Side-chain substitutions in a minibinder against a phosducin domain-containing protein

The target is a phosducin domain-containing protein from nematodes of the family Panagrolaimidae, and the sequence used here may be a single domain of it. The site combines a largely hydrophobic helical surface with a strand whose backbone is available for hydrogen bonding.

Target sequence: MTDQLIAEQLLNAAKAVEKQVDAEIQRLDNLDDDGLEEIRRNRIAQMKEAARKRQDQEANGHGRVQELANGTDFFDAGKKSEKVVCHFFLPTVRKCEFVDACFEKLAQAHFGTRFVKINAEKVPNLIKMLRITHIPNICVIIDNKIANYLRVTDESGSEKDKLLAHIEKWLLNENGIEKLLLTKGK

The starting minibinder has 94 residues: GPNFDLDSPKLVVFAGLATFADKLADFTDEEIERPENVALAKKARDDFQETVKKARAEAPDSDAVDEGEEVYEKLKKMTPRELRDAARAFVAGN

Backbone model:
């Protein structure tokens, strides 16, 4: 009884899928040759653009966390990528190690955003210009404009999972990323 | 922190000068005379010129780029020790 019912349900699901495919074929058949060629040309162009964008992002260091050497590198990063997130760190601050660990995960998950870090001791004039008074500090740059700063404090979370959730949610709220990927439901 | 537009020619020139200053301001008199640090000072000056050239290409009519070019014209006439002193003056004034 259950085997026959399951088989009938699978057959009905297969018929529904076949009907959807047949409907799509009918829609495509209603296009003339010029219409089909235009659809094909547009899809090829979109695929070429997406591949080029991905290659550019890979070439610009997306997917990993790069340490910047100086303030000119900071300004250049904002020009080469639509979305950049920068961690201002000190090597002697333990919380910065936790932020670095978060950034490694975020950079891999959010490939469309460039994640970088910079040693505050190497850029004292940039720190002064940006009025950064707390380390760790996270800066979001969108379309070559600084959107906001996050001071990472003990209230941001003393546990690595809570810190990751805080940073990812904050980045979403600031449009630094498109969606939650690492901390959904946390 | 301020929400800067990083395309601003004024900020680009300022950041270039700050980068120059950060490279040189901490050298002692003895250190700046070492051949490797003489080369670093000249490179820092030349890197600033490249920053100003890029800023001119992107903002052909900018007064801020005019100011950056005037600064470079002063820097190119300086000895390495004078470049270090200029870097220190920039840090002290900012």
């Amino acid at each position: 009884m259950t085997d026959q019912l399951i088989a009938e349900q699978l057959l009905n699901a297969a018929k529904a899928v076949e009907k959807q495919v047949d409907a799509e074929i009918q829609r495509l058949d209603n296009l003339d040759d010029d219409g089909l060629e235009e659809i094909r040309r547009n899809r090829i162009a979109q695929m070429k653009e997406a591949a080029r964008k991905r290659q550019d992002q890979e070439a610009n260091g997306h997917g990993r966390v790069q340490e910047l050497a100086n303030g000119t590198d900071f300004f250049d990063a904002g020009k080469k990528s639509e979305k950049v997130v920068c961690h201002f760190f000190l090597p002697t601050v333990r919380k910065c190690e936790f932020v670095d660990a978060c950034f490694e995960k975020l950079a891999q998950a959010h490939f469309g955003t460039r994640f970088v870090k910079i040693n505050a001791e190497k850029v004292p004039n940039l720190i002064k210009m940006l009025r950064i008074t707390h380390i760790p500090n996270i800066c979001v740059i969108i379309d070559n404009k600084i959107a906001n700063y996050l001071r990472v404090t003990d209230e941001s979370g003393s546990e690595k999972d809570k810190l990751l959730a805080h940073i990812e949610k904050w980045l979403l709220n600031e449009n630094g990323i498109e969606k939650l990927l690492l901390t959904k439901g946390k | 922190g301020p929400n800067f537009d990083l395309d601003s020619p004024k900020l680009v020139v300022f950041a270039g000068l700050a980068t120059f200053a950060d490279k040189l301001a901490d050298f002692t008199d003895e250190e700046i005379e070492r051949p490797e640090n003489v080369a670093l000072a000249k490179k820092a000056r030349d890197d600033f010129q490249e920053t100003v050239k890029k800023a001119r290409a992107e903002a052909p009519d900018s007064d801020a780029v005019d100011e950056g070019e005037e600064v470079y014209e002063k820097l190119k006439k300086m000895t390495p020790r004078e470049l270090r002193d200029a870097a220190r003056a920039f840090v002290a004034g900012n």

The helical part of the target's site includes Gly71, Thr72, Phe74, Phe75 and much of the stretch from Pro124 to Leu130. The strand part takes in Ile141 and Lys145 to Tyr149, with Asn144 in the connecting loop. All structures and effects on binding are computed, with none measured experimentally. The starting design cannot be placed on the target with confidence, and each candidate is made from, and compared with, the best design so far.

The first candidate carries Phe4Ile, and its predicted affinity is higher. The binder now has a defined pose, with Ile4, in its strand, lying against target Ile146 and sharing a backbone hydrogen bond with it. Branching at the beta carbon suits isoleucine to strands, which may help this pairing. Ile4 is carried forward.

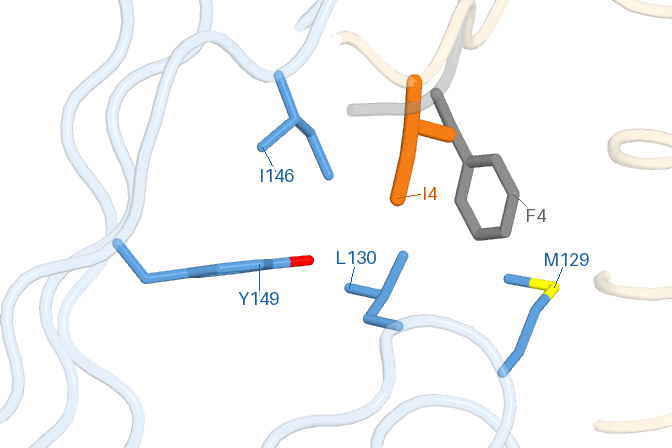
Phe4Ile, with the old side chain gray, the new one orange, and target Met129, Leu130, Ile146 and Tyr149 blue. Dashes in these pictures mark polar contacts in a single prediction; the discussion ignores those that don't recur across predictions.

Leu6His, in the loop after the binder's strand, makes predicted binding much weaker. Leu6 touches target Phe74, Phe75, Ile141, Asn144 and Ile146, and its backbone hydrogen-bonds to that of Asn144. With histidine no reliable pose emerges, plausibly because a polar ring fits this greasy patch poorly. Leucine stays.

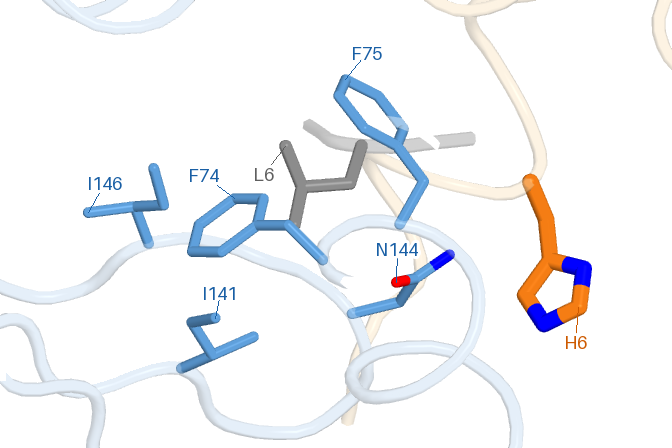
Leu6His beside target Phe74, Phe75, Ile141 and Ile146.

Combining Phe14Ile with Val91Ala gives much higher predicted affinity. Position 14, in the binder's first helix, meets target Met129 before and after, while position 91, in its fifth helix, only grazes target Asn125 and Lys128 either way. Binder Asn94 gains a hydrogen bond to the backbone of Asn125, and binder Leu6 loses contact with target Phe74. This candidate cannot tell us which substitution is responsible, and both are kept.

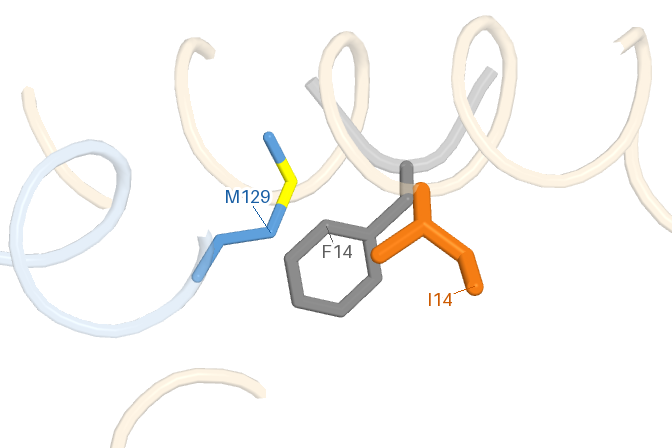
Phe14Ile next to target Met129.

Asp22Thr and Lys23Asn together are predicted to be strongly deleterious. Both lie in the binder's first helix. Asp22 rests against target Val123, Pro124 and Asn125, hydrogen-bonding to the Asn125 side chain and the backbone of Asn125 and Leu126, while Lys23 touches target Asn70. The candidate has no dependable placement and is dropped.

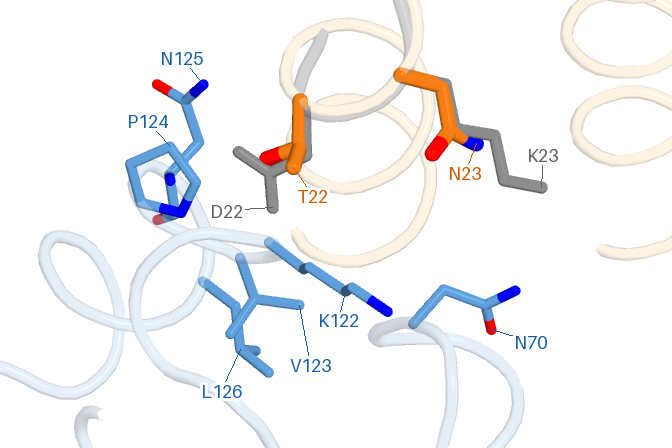
Asp22Thr and Lys23Asn with target Asn70 and Lys122 to Leu126.

With Asp22Thr alone, predicted binding is again much weaker. The pose is just as uncertain, so this substitution is enough to do the damage. A carboxylate is well suited to accepting backbone hydrogen bonds at the start of a helix, and neutral threonine probably cannot fill that role. Asp22 is retained.

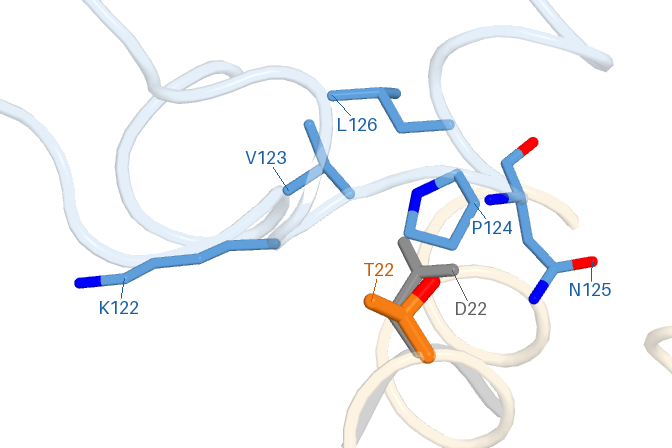
Asp22Thr near target Val123, Pro124, Asn125 and Leu126.

Leu6Ile sharply lowers predicted affinity. Leucine's contacts with target Phe75, Ile141, Asn144 and Ile146 give way to an unresolved complex, and the candidate is set aside. Since the two residues are isomers, hydrophobicity seems insufficient here: where the side chain branches may matter for packing or for the shape of the loop.

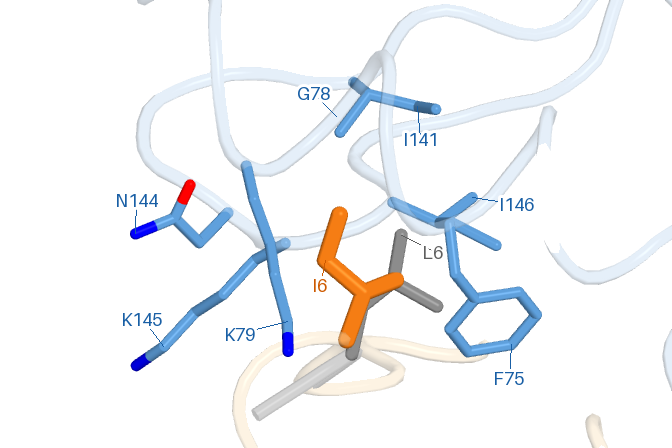
Leu6Ile among target Phe75, Ile141, Asn144 and Ile146.

At the binder's C terminus, Asn94Pro is predicted to be deleterious. Asparagine hydrogen-bonds to the backbone of target Asn125 and touches Lys128, whereas proline, which cannot donate such a bond, makes no lasting contact. Elsewhere binder Pro2 reaches target Asn148, but binder Val12 leaves target Phe75. The lost contacts may explain the decline, and Asn94 stays.

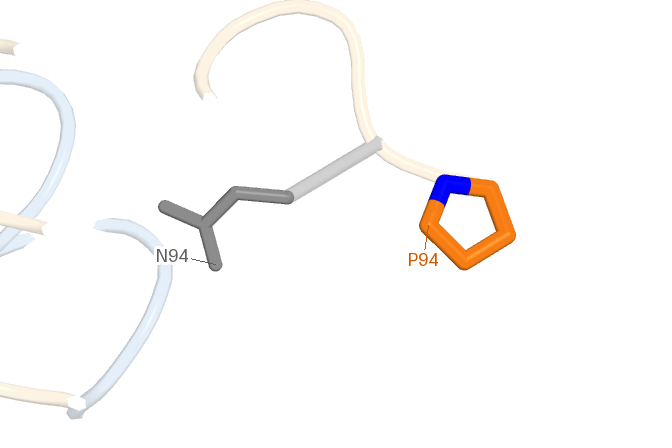
Asn94Pro, with no target residue close enough to draw.

Predicted binding is weaker with Leu11Ile, in the binder's first helix. Leucine lies against target Phe75 and Met129, but isoleucine merely brushes Met129. The binder also loses Val12's contact with Phe75, Glu58's salt bridge to target Lys79 and Asn94's hydrogen bond. Beta branching likely suits this helical position less well, so Leu11 remains.

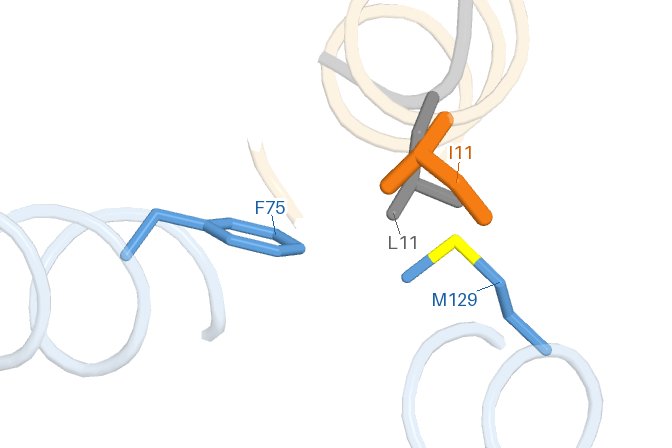
Leu11Ile with target Phe75 and Met129.

The next candidate pairs Leu6Trp with Glu58Gln, and predicted affinity is far lower. No trustworthy pose is found. Tryptophan may be too bulky for leucine's place by target Phe75 and Ile146, and glutamine removes the charge that links the binder's third helix to target Lys79. The effects cannot be separated, and neither substitution is kept.

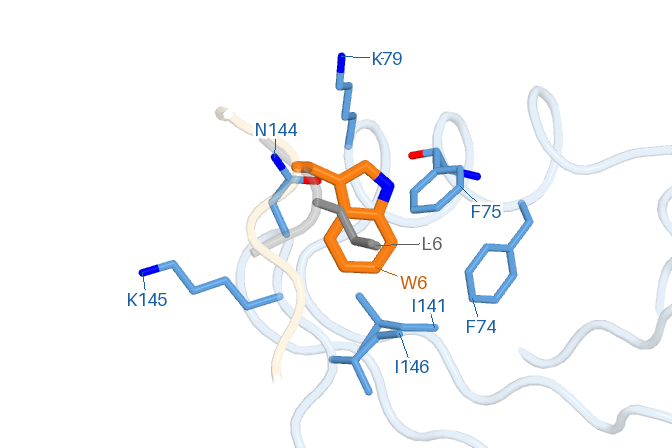
Leu6Trp beside target Phe74, Phe75, Ile141 and Ile146.

Thr19Tyr greatly weakens predicted binding. Thr19, in the binder's first helix, sits against target Asn70 and Gly71, and with tyrosine the binder has no clear position. So close an approach to the target's backbone probably leaves little room for an aromatic ring. Threonine is kept.

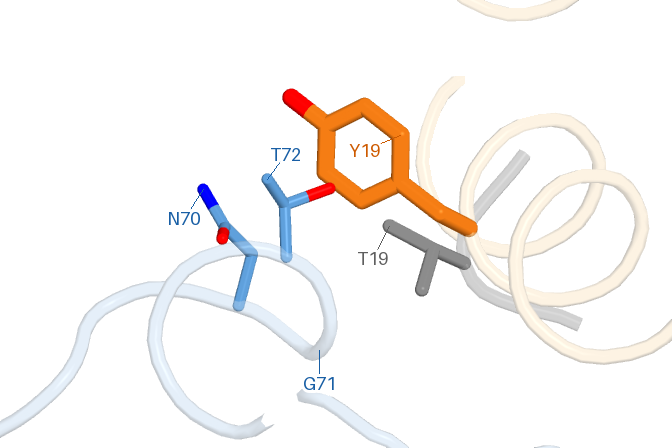
Thr19Tyr near target Asn70, Gly71 and Thr72.

Pro2Glu, in the binder's N-terminal loop, is predicted to be strongly deleterious. Proline rests on target Tyr149, while glutamate only skims Ile146. Binder Thr19 gains hydrogen bonds to target Thr72, but binder Asn3 loses its backbone pairing with Ile146 and Val12 parts from target Phe75. Proline, which stays, may help hold the adjoining strand in place.

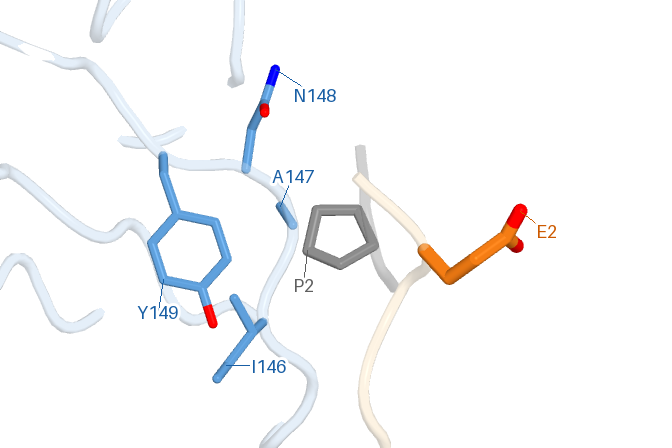
Pro2Glu alongside target Ile146 to Tyr149.

Ile14Phe restores the starting residue, and predicted affinity is higher. Both side chains meet target Met129, although an aromatic ring may pair better with methionine. Binder Thr19 gains a hydrogen bond to the backbone of target Thr72, and binder Leu11 leaves Met129. This becomes the best design so far. It differs from the first candidate only by Val91Ala, so the earlier gain can now be assigned to that substitution, though its faint contacts do not explain why.

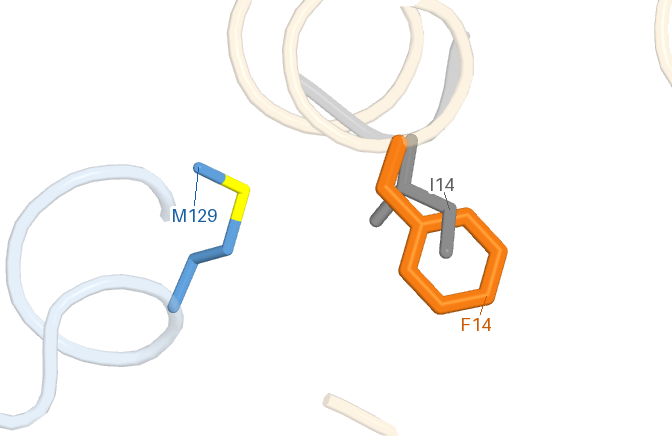
Ile14Phe next to target Met129.

Asp22Glu lowers predicted affinity. The pose shifts, and glutamate hydrogen-bonds to target Asn70 and Thr72 instead of Asn125 and Leu126, ending up near the like charge of target Asp73. Binder Pro2, Leu6 and Lys10 gain contacts, while Asp7, Ala15 and Ala18 lose some. The extra length and the repulsion may both contribute, and aspartate is retained.

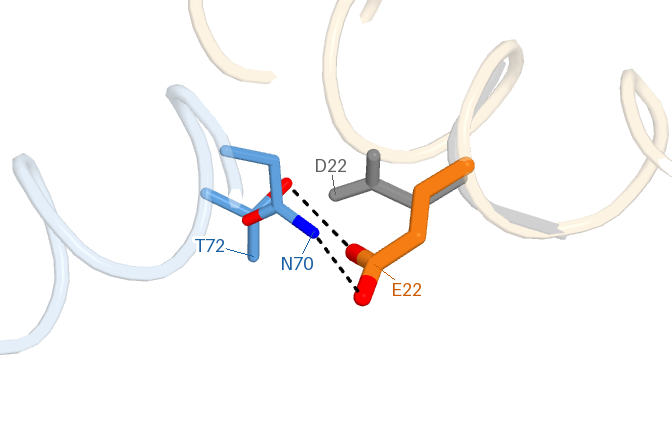
Asp22Glu with target Asn70 and Thr72.

Leu6His is tried again, now with Ala91 present, and predicted binding is much weaker. Where leucine nestles against target Phe75, Ile141 and Ile146, histidine once more leaves the complex undefined. It is rejected in this background too.

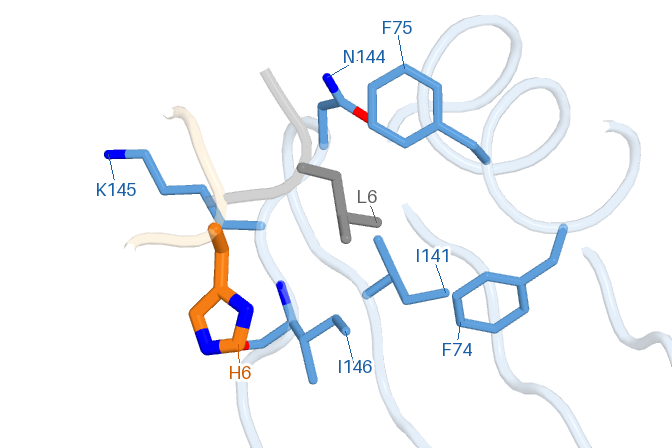
Leu6His among target Phe75, Ile141, Asn144 and Ile146.

Predicted affinity is also far lower with Leu6Ser. Small, polar serine presumably cannot replace leucine's hydrophobic contacts, and no convincing pose results. Leu6 stays.

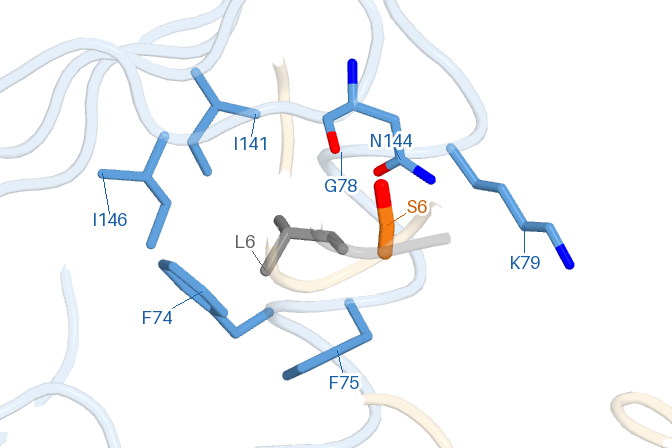
Leu6Ser near target Phe74, Phe75, Ile141 and Ile146.

Ala18Val, in the binder's first helix, is predicted to be strongly beneficial. Alanine touches target Asn125, whereas valine, in a shifted pose, lies against target Gly71 and Phe75. Binder Phe14 now reaches Phe75 too, Lys10 meets target Met129, and Pro2 meets target Asn148. In exchange, binder Leu6 leaves Phe75 and Ile141, and Ala15 leaves Met129. The added methyl groups seem to seat the helix better on the hydrophobic surface, and Val18 is carried forward.

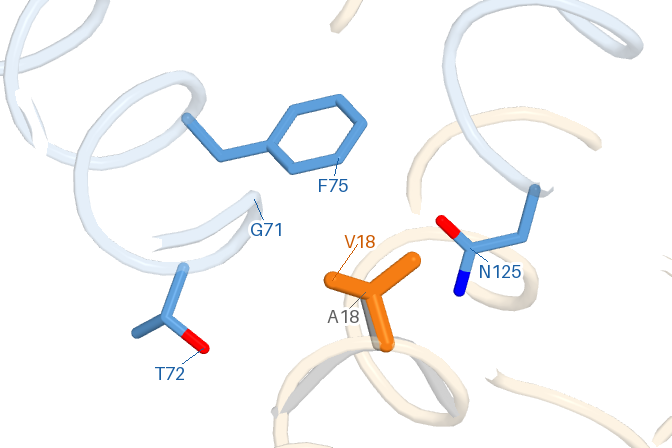
Ala18Val with target Gly71, Thr72, Phe75 and Asn125.

One helical turn away, Ala15Glu is predicted to be about neutral. Glutamate keeps alanine's contact with target Phe75 and adds a salt bridge to target Lys79, but binder Thr19 loses a hydrogen bond to target Thr72. The changes may cancel, and exposed salt bridges often contribute little. Ala15 remains.

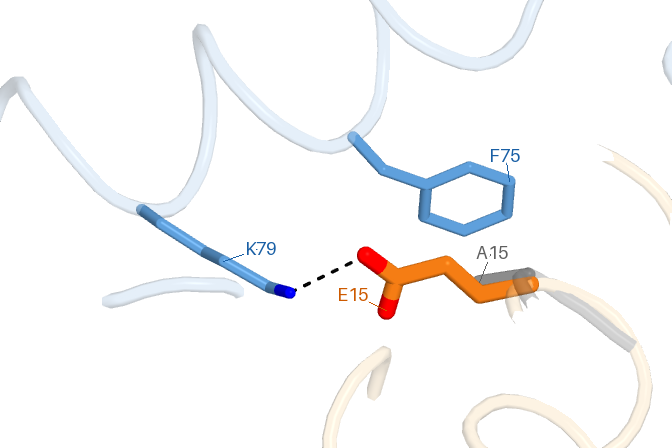
Ala15Glu beside target Phe75 and Lys79.

With Leu6Ala, predicted binding is much weaker. Leucine by now touches only target Asn144 and Ile146, yet trimming it leaves the binder without a reliable pose. Alanine could make the same backbone hydrogen bond, which suggests that the leucine side chain itself is needed. The substitution is discarded.

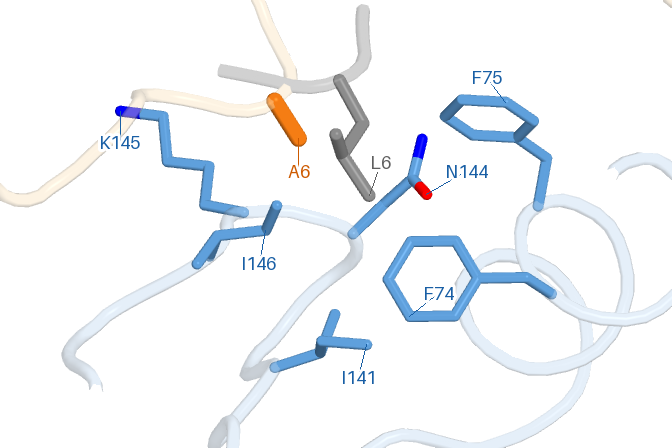
Leu6Ala near target Phe75, Ile141, Asn144 and Ile146.

The best design overall carries Phe4Ile, Ala18Val and Val91Ala, and its predicted binding is much stronger than that of the start, with a confidently modelled interface.

Final sequence: GPNIDLDSPKLVVFAGLVTFADKLADFTDEEIERPENVALAKKARDDFQETVKKARAEAPDSDAVDEGEEVYEKLKKMTPRELRDAARAFAAGN

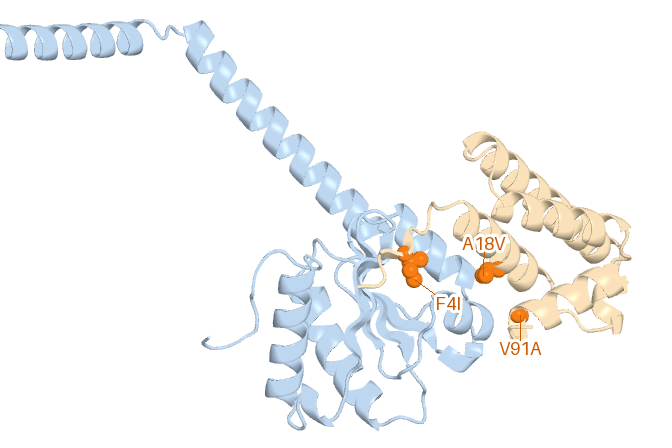
The final complex, with the target pale blue, the binder pale orange and side chains that differ from the start as orange spheres.

The predictions favor a binder that engages both parts of the site. Along the target's strand, binder Asn3 and Ile4 pair through the backbone with Ile146, and Leu6 does so with Asn144. Position 2 prefers proline, lying against target Asn148 and Tyr149, position 4 prefers isoleucine, against target Leu130 and Ile146, and position 6 prefers leucine to every alternative tried.

On the helical surface, the predictions favor surrounding target Phe75 with hydrophobic binder residues: Leu11, Phe14, Ala15 and Val18, though position 15 also accepts glutamate. Beside them, the short polar side chains of Thr19 and Asp22 hydrogen-bond to target Thr72 in the final pose. Near the binder's C terminus, where the backbones of Phe90 and Gly93 bond to target Asn125 and Lys128, alanine is preferred to valine at 91. The substitutions to avoid are glutamate at 2, isoleucine at 11 or 14, a bulky ring at 19, threonine or glutamate at 22, and proline at 94.